User: The target is a DUF6385 domain-containing protein.

Target sequence: MRQSQTAVLERNTTLTGEFATEPYEAAWAGEARWFVQVLERSASDAALTLTAQVSPDGLTWCDHDDAARSTEGRELTTWTVREFGQWLRLRGEVTPAGAQVKVRIYLAVKG

Starting minibinder sequence: GIRVVIHINRIIDEKGNPVVRIYIILRKGNKQDPHVYYIPAKKATPEKIIKVIRDTIKDKDVTFIKLYIGREEYEFDNPKDEWAEPIQ

Folding the sequences together gives this model.
Amino acid sequence: MRQSQTAVLERNTTLTGEFATEPYEAAWAGEARWFVQVLERSASDAALTLTAQVSPDGLTWCDHDDAARSTEGRELTTWTVREFGQWLRLRGEVTPAGAQVKVRIYLAVKG
Amino acid sequence: GIRVVIHINRIIDEKGNPVVRIYIILRKGNKQDPHVYYIPAKKATPEKIIKVIRDTIKDKDVTFIKLYIGREEYEFDNPKDEWAEPIQ
Repeated sequence: MRQSQTAVLERNTTLTGEFATEPYEAAWAGEARWFVQVLERSASDAALTLTAQVSPDGLTWCDHDDAARSTEGRELTTWTVREFGQWLRLRGEVTPAGAQVKVRIYLAVKG
Repeated sequence: GIRVVIHINRIIDEKGNPVVRIYIILRKGNKQDPHVYYIPAKKATPEKIIKVIRDTIKDKDVTFIKLYIGREEYEFDNPKDEWAEPIQ
């Protein structure tokens, strides 16, 4: 039986500037799906740019081979990630400069 | 305040020995401060694990702890001295 779990990595967090999410220990999982929910934005054009990052030890991080994503004007943005190894997080930036975006970020993982 | 995320996992080290890894990351605003500890699995009692966590976060203004034991998730709001109690 294939196991699954959904973790909330950012719970109603207001983001500004450059950020990284709570790291998730993902060694047990074979695939994952991000959900980035925008709850509030400081302006109609406020958005996030997001890149998945991986790490062998949770200490040193590099960008995953996956393409960067943007929330644009959407309320919910999703994409999958595979081949991530031990640790997984998102890094990102709120655009434009000075904007704020309140988010709830989910990571759905399967064995 | 400081938000803390802890991951506790049983893993096999490079020599094939079972160990418990305690990963603790202290988060304040956009800053993250990770700490990692390894305990031989046969010495990794709940009391020892709690002591490692307590020593890492003592004297910090911790307002939230999220704890993963493997895939089980636990949350504690305003847990200042709560980590003096045994984990149930």

Expert: All structures and effects on binding described here are computed predictions, not measurements.

User: How does the binder swap Gln32Tyr fare?

Expert: The calculation strongly disfavors it. Gln32, on binder strand 3, hydrogen-bonds to the backbone of target Ala20 and Thr21. The mutant cannot be placed reliably, so losing those bonds is only a possible cause. The starting design remains the template, meaning the best design so far.

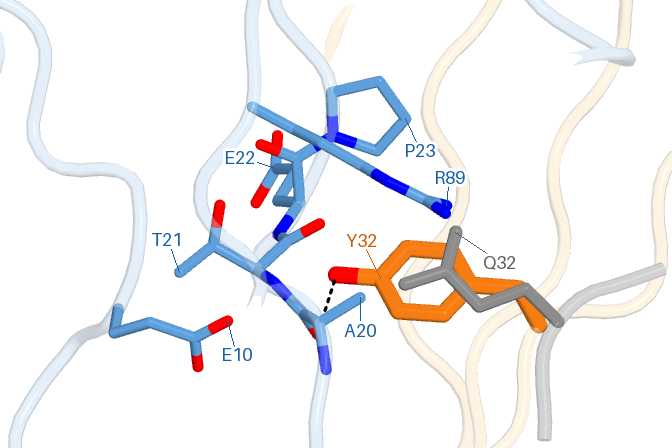
Gln32Tyr, with the old side chain gray, the new one orange, and target residues including Ala20 and Thr21 blue. Each close-up shows one of several predicted models, with close polar atoms joined by dashes; the text counts only contacts that most of the models share.

User: What about Asn9His?

Expert: This mutant is disfavored. Asn9, on strand 1, rests against target Glu25. A bulkier ring may fit poorly there, but there is no dependable model of the complex to confirm that.

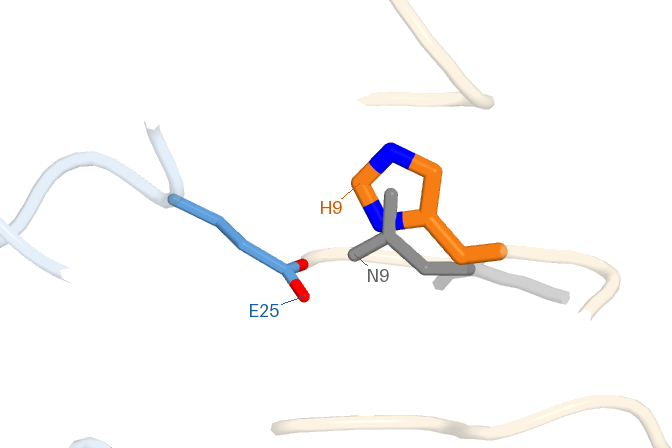
Asn9His beside target Glu25.

User: And Val36Trp?

Expert: It is disfavored by a wide margin. Val36, on strand 3, makes a hydrophobic contact with target Leu59. The mutant's binding mode is uncertain, though tryptophan is plausibly too large for the spot.

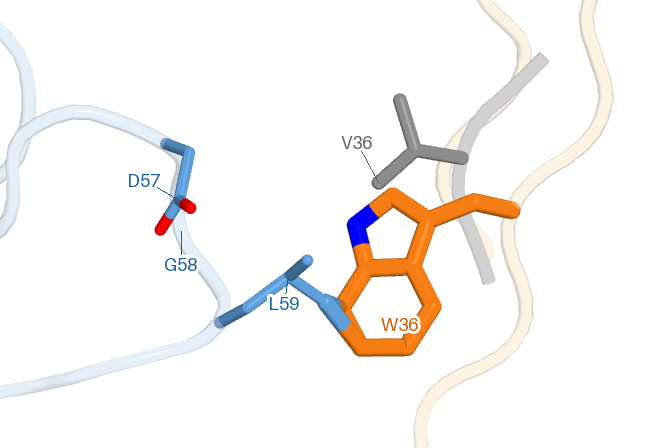
Val36Trp with target Asp57, Gly58 and Leu59.

User: What does His7Tyr do?

Expert: The calculation disfavors it. His7, on strand 1, hydrogen-bonds to the backbone of target Pro23 and lies against Tyr24, Glu25 and Trp87. The longer tyrosine probably cannot reproduce that geometry, although its placement is unresolved.

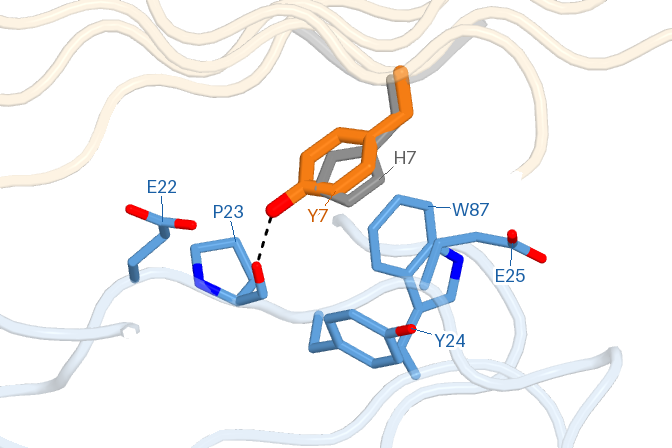
His7Tyr among target Pro23, Tyr24, Glu25 and Trp87.

User: How about Glu73Met?

Expert: This swap is favored, and Met73 joins the template. Neither side chain holds a stable contact with the target from this strand 5 position, so the contacts do not explain the gain.

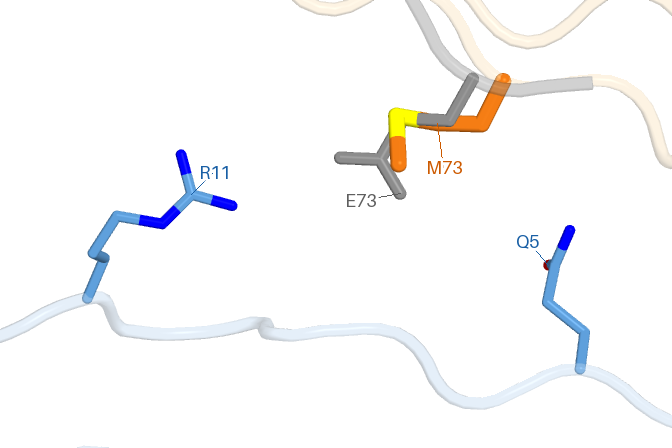
Glu73Met with target Gln5 and Arg11.

User: What happens with Arg21Tyr?

Expert: It is heavily disfavored. Arg21, on strand 2, forms a salt bridge with target Glu25 and leans on Trp87. Tyrosine keeps the Trp87 contact but has no charge to pair with Glu25. Binder His7 also loses its bond to target Pro23, and binder Asn9 its contact with Glu25.

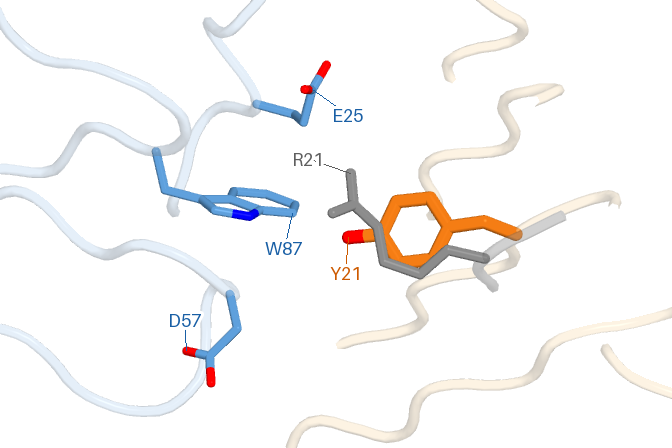
Arg21Tyr with target Glu25, Asp57 and Trp87.

User: And Arg27Thr?

Expert: The calculation strongly disfavors this mutant. From strand 2, Arg27 pairs with target Glu10, hydrogen-bonds to the Ala20 backbone and touches Glu22. No trustworthy complex emerges with threonine, which is presumably too short and lacks the charge this acidic patch suits.

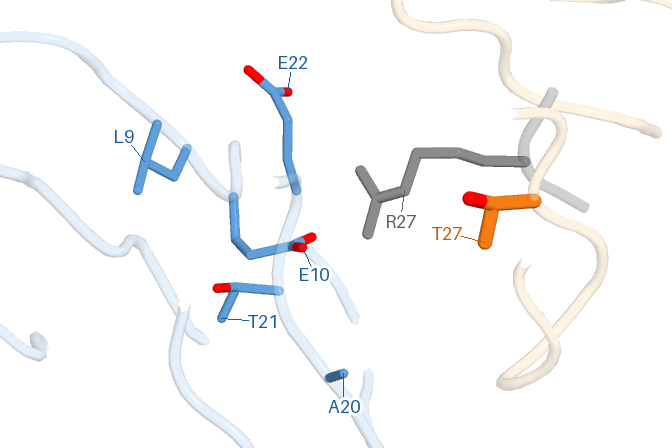
Arg27Thr with target Glu10, Ala20 and Glu22.

User: What about Arg27Tyr?

Expert: That is also strongly disfavored, again without a reliable placement. Since neither a small nor a large neutral residue can stand in for arginine, the salt bridge to target Glu10 probably matters more than bulk.

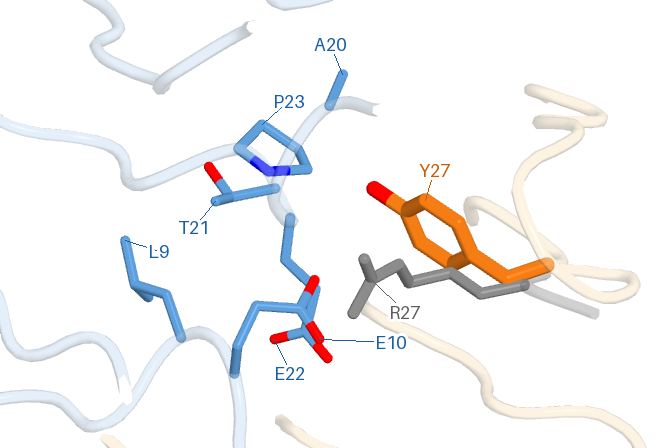
Arg27Tyr with target Glu10, Ala20 and Glu22.

User: How does Arg21Glu come out?

Expert: It is disfavored. The salt bridge to target Glu25 disappears, and glutamate only grazes Trp87. Like charges might repel, but the penalty is smaller than with neutral tyrosine, a difference the contacts leave unexplained.

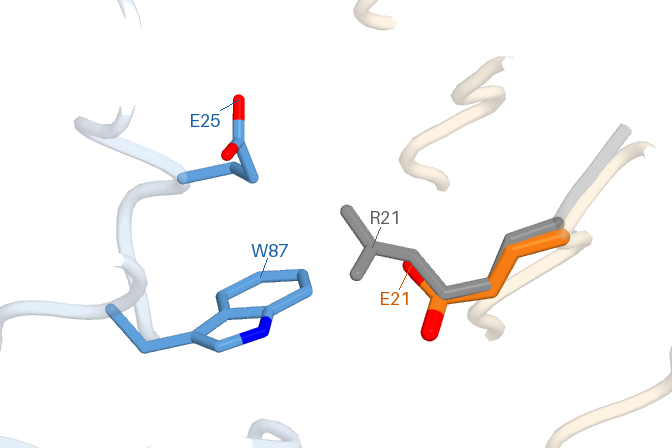
Arg21Glu with target Glu25 and Trp87.

User: What does Ile25Tyr do?

Expert: The calculation favors it, so the template now carries Tyr25 alongside Met73. On strand 2, isoleucine touches target Pro23, whereas tyrosine covers both Pro23 and Glu22. Aromatic rings sit well against proline, which may account for the gain. Elsewhere, binder Gln32 gains a hydrogen bond to target Arg89, while binder His7, Asn9 and Arg21 lose, respectively, the Pro23 bond, the Glu25 contact and the Trp87 contact.

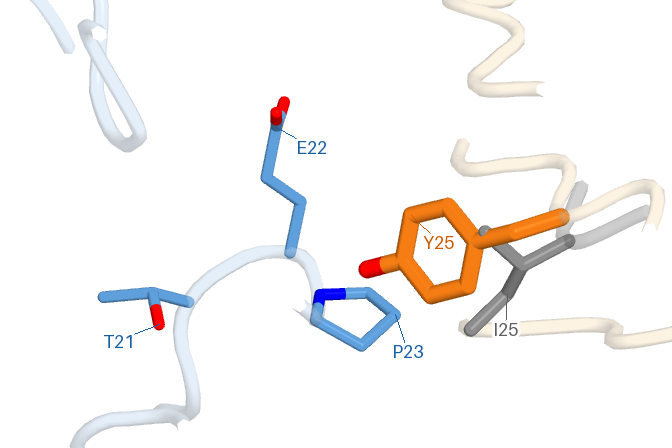
Ile25Tyr with target Thr21, Glu22 and Pro23.

User: And Val5Lys?

Expert: This swap is sharply disfavored. Val5, on strand 1, sits against target Glu22. Lysine could in principle pair with that acid, yet the mutant has no dependable binding mode. The position may need a compact, strand-forming side chain.

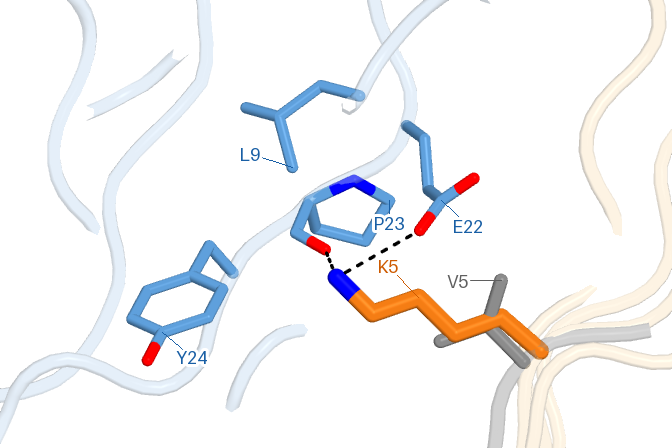
Val5Lys with target Leu9, Glu22, Pro23 and Tyr24.

User: How about Glu75Gln?

Expert: The calculation is about indifferent, and the template keeps Glu75. This strand 5 glutamate only brushes target Arg11 in the template, and glutamine makes no lasting contact, so there seems little to lose.

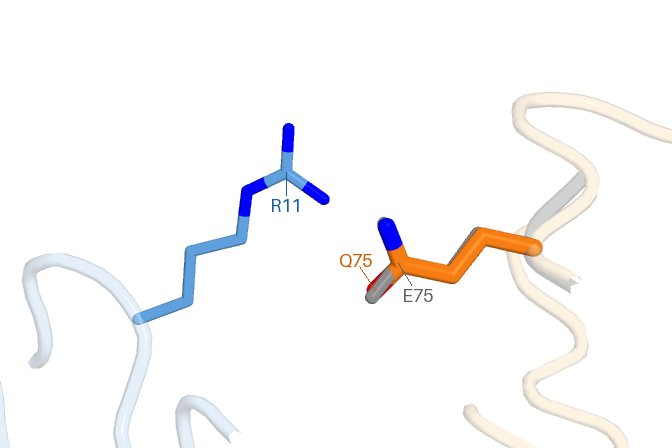
Glu75Gln with target Arg11.

User: What happens with Tyr68Met?

Expert: The result is essentially neutral, and Tyr68 stays. Both side chains reach target Tyr24 from strand 4, suggesting that this contact needs nonpolar surface more than a ring.

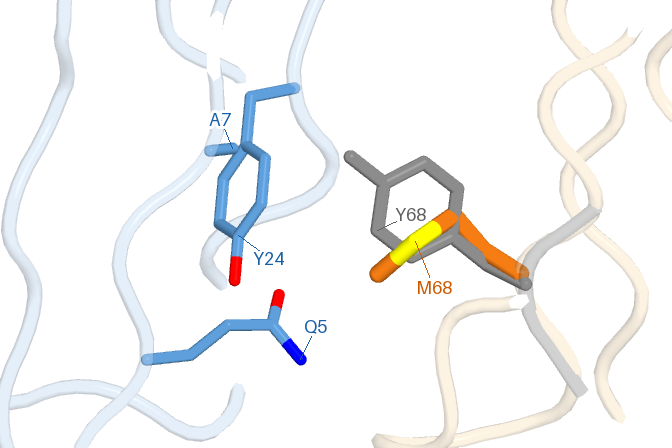
Tyr68Met with target Gln5, Ala7 and Tyr24.

User: And Met73Ser?

Expert: It is strongly disfavored. In the current template Met73 lightly touches target Gln5 and Thr6, while serine just skims Gln5. Binder Tyr68 gains contacts with target Gln5 and Ala7, but binder Lys66 loses its hydrogen bond to the target's Val8 backbone and its salt bridge with Glu22. Methionine may therefore act indirectly, by keeping nearby side chains in position.

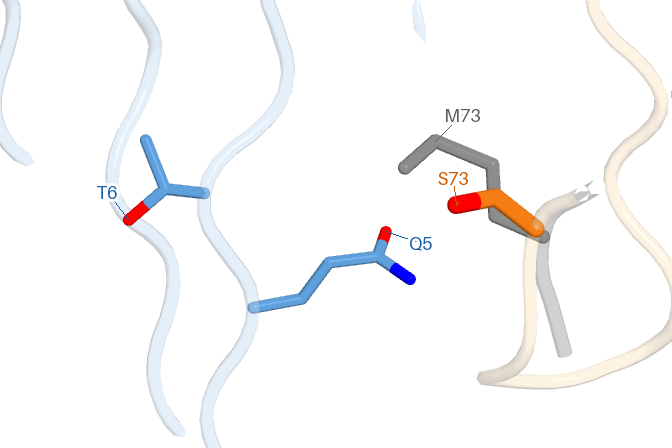
Met73Ser with target Gln5 and Thr6.

User: What does Gln32Tyr do on the current template?

Expert: Here the calculation favors it, and Tyr32 is carried forward. Glutamine's hydrogen bonds to target Arg89 and the Ala20 backbone give way to tyrosine lying against Thr21 and Glu22. Binder His7 regains its bond to target Pro23. Binder Tyr23 shifts from target Pro23 and Gly58 to touch Leu59 and hydrogen-bond to the Asp57 backbone.

The same swap is strongly disfavored in the starting design, which lacks Met73 and Tyr25. Tyr25 touches the same stretch of target and may be what accommodates the new ring, but no mutant isolates its role.

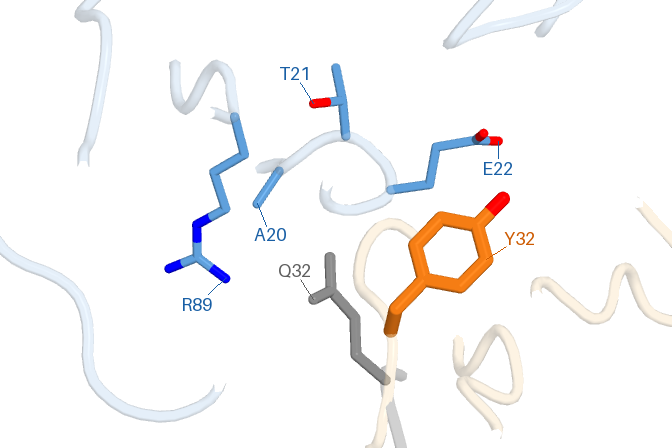
Gln32Tyr with target Ala20, Thr21, Glu22 and Arg89.

User: How does Arg21Met fare?

Expert: It is disfavored by a large margin. Methionine contacts target Trp87 but gives up the salt bridge with Glu25. Binder Tyr23 returns to its earlier contacts, and binder Tyr25 loses a hydrogen bond to the target's Gly58 backbone. Tyrosine, glutamate and methionine all remove the positive charge at position 21, which is the likely common cause.

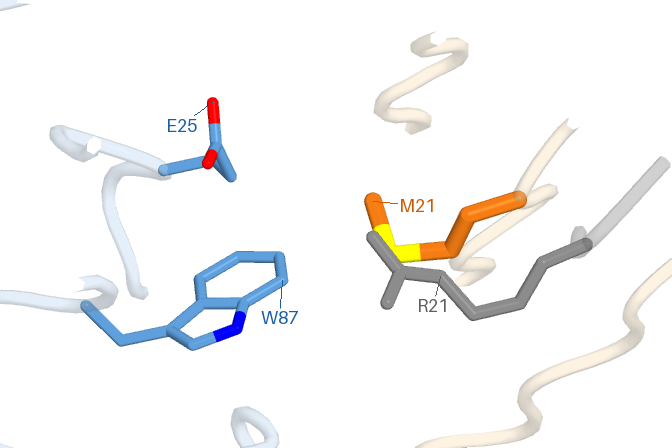
Arg21Met with target Glu25 and Trp87.

User: Which design is best overall?

Expert: It is the template carrying Ile25Tyr, Gln32Tyr and Glu73Met. The calculation strongly favors it over the start and predicts its interface with confidence.

Final sequence: GIRVVIHINRIIDEKGNPVVRIYIYLRKGNKYDPHVYYIPAKKATPEKIIKVIRDTIKDKDVTFIKLYIGREMYEFDNPKDEWAEPIQ

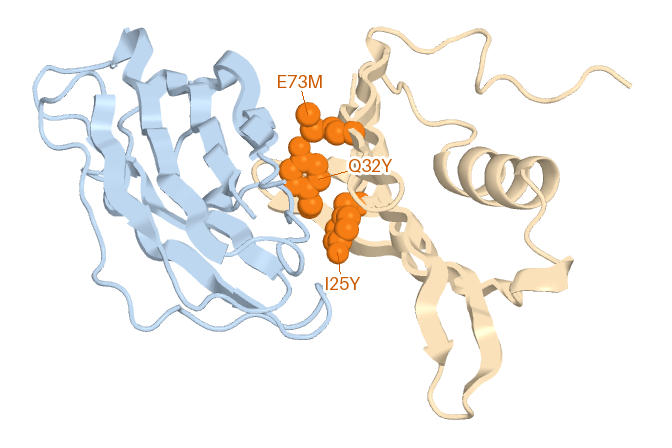
The whole final complex, with the target pale blue, the binder pale orange and the side chains that differ from the start as orange spheres.

User: What does this target want from a binder?

Expert: The predictions favor long, positive side chains facing the target's acids: Arg21 for Glu25 and Arg27 for Glu10. Binder Lys66 pairs similarly with target Glu22, though no swap tests it directly. They also favor tyrosines over target Thr21 to Pro23, at binder position 25 and, once Tyr25 and Met73 are present, at position 32.

Compact hydrophobic residues are preferred at binder Val5 and Val36, against target Glu22 and Leu59, as are modest polar ones at His7 and Asn9, beside target Pro23 to Glu25. Methionine is favored at binder position 73 despite little direct contact, while position 68 tolerates methionine and 75 tolerates glutamine.

The predictions argue against trading either arginine for a neutral residue, or Arg21 for an acid. They also disfavor bulkier rings at binder positions 7, 9 and 36, lysine at 5 and serine at 73.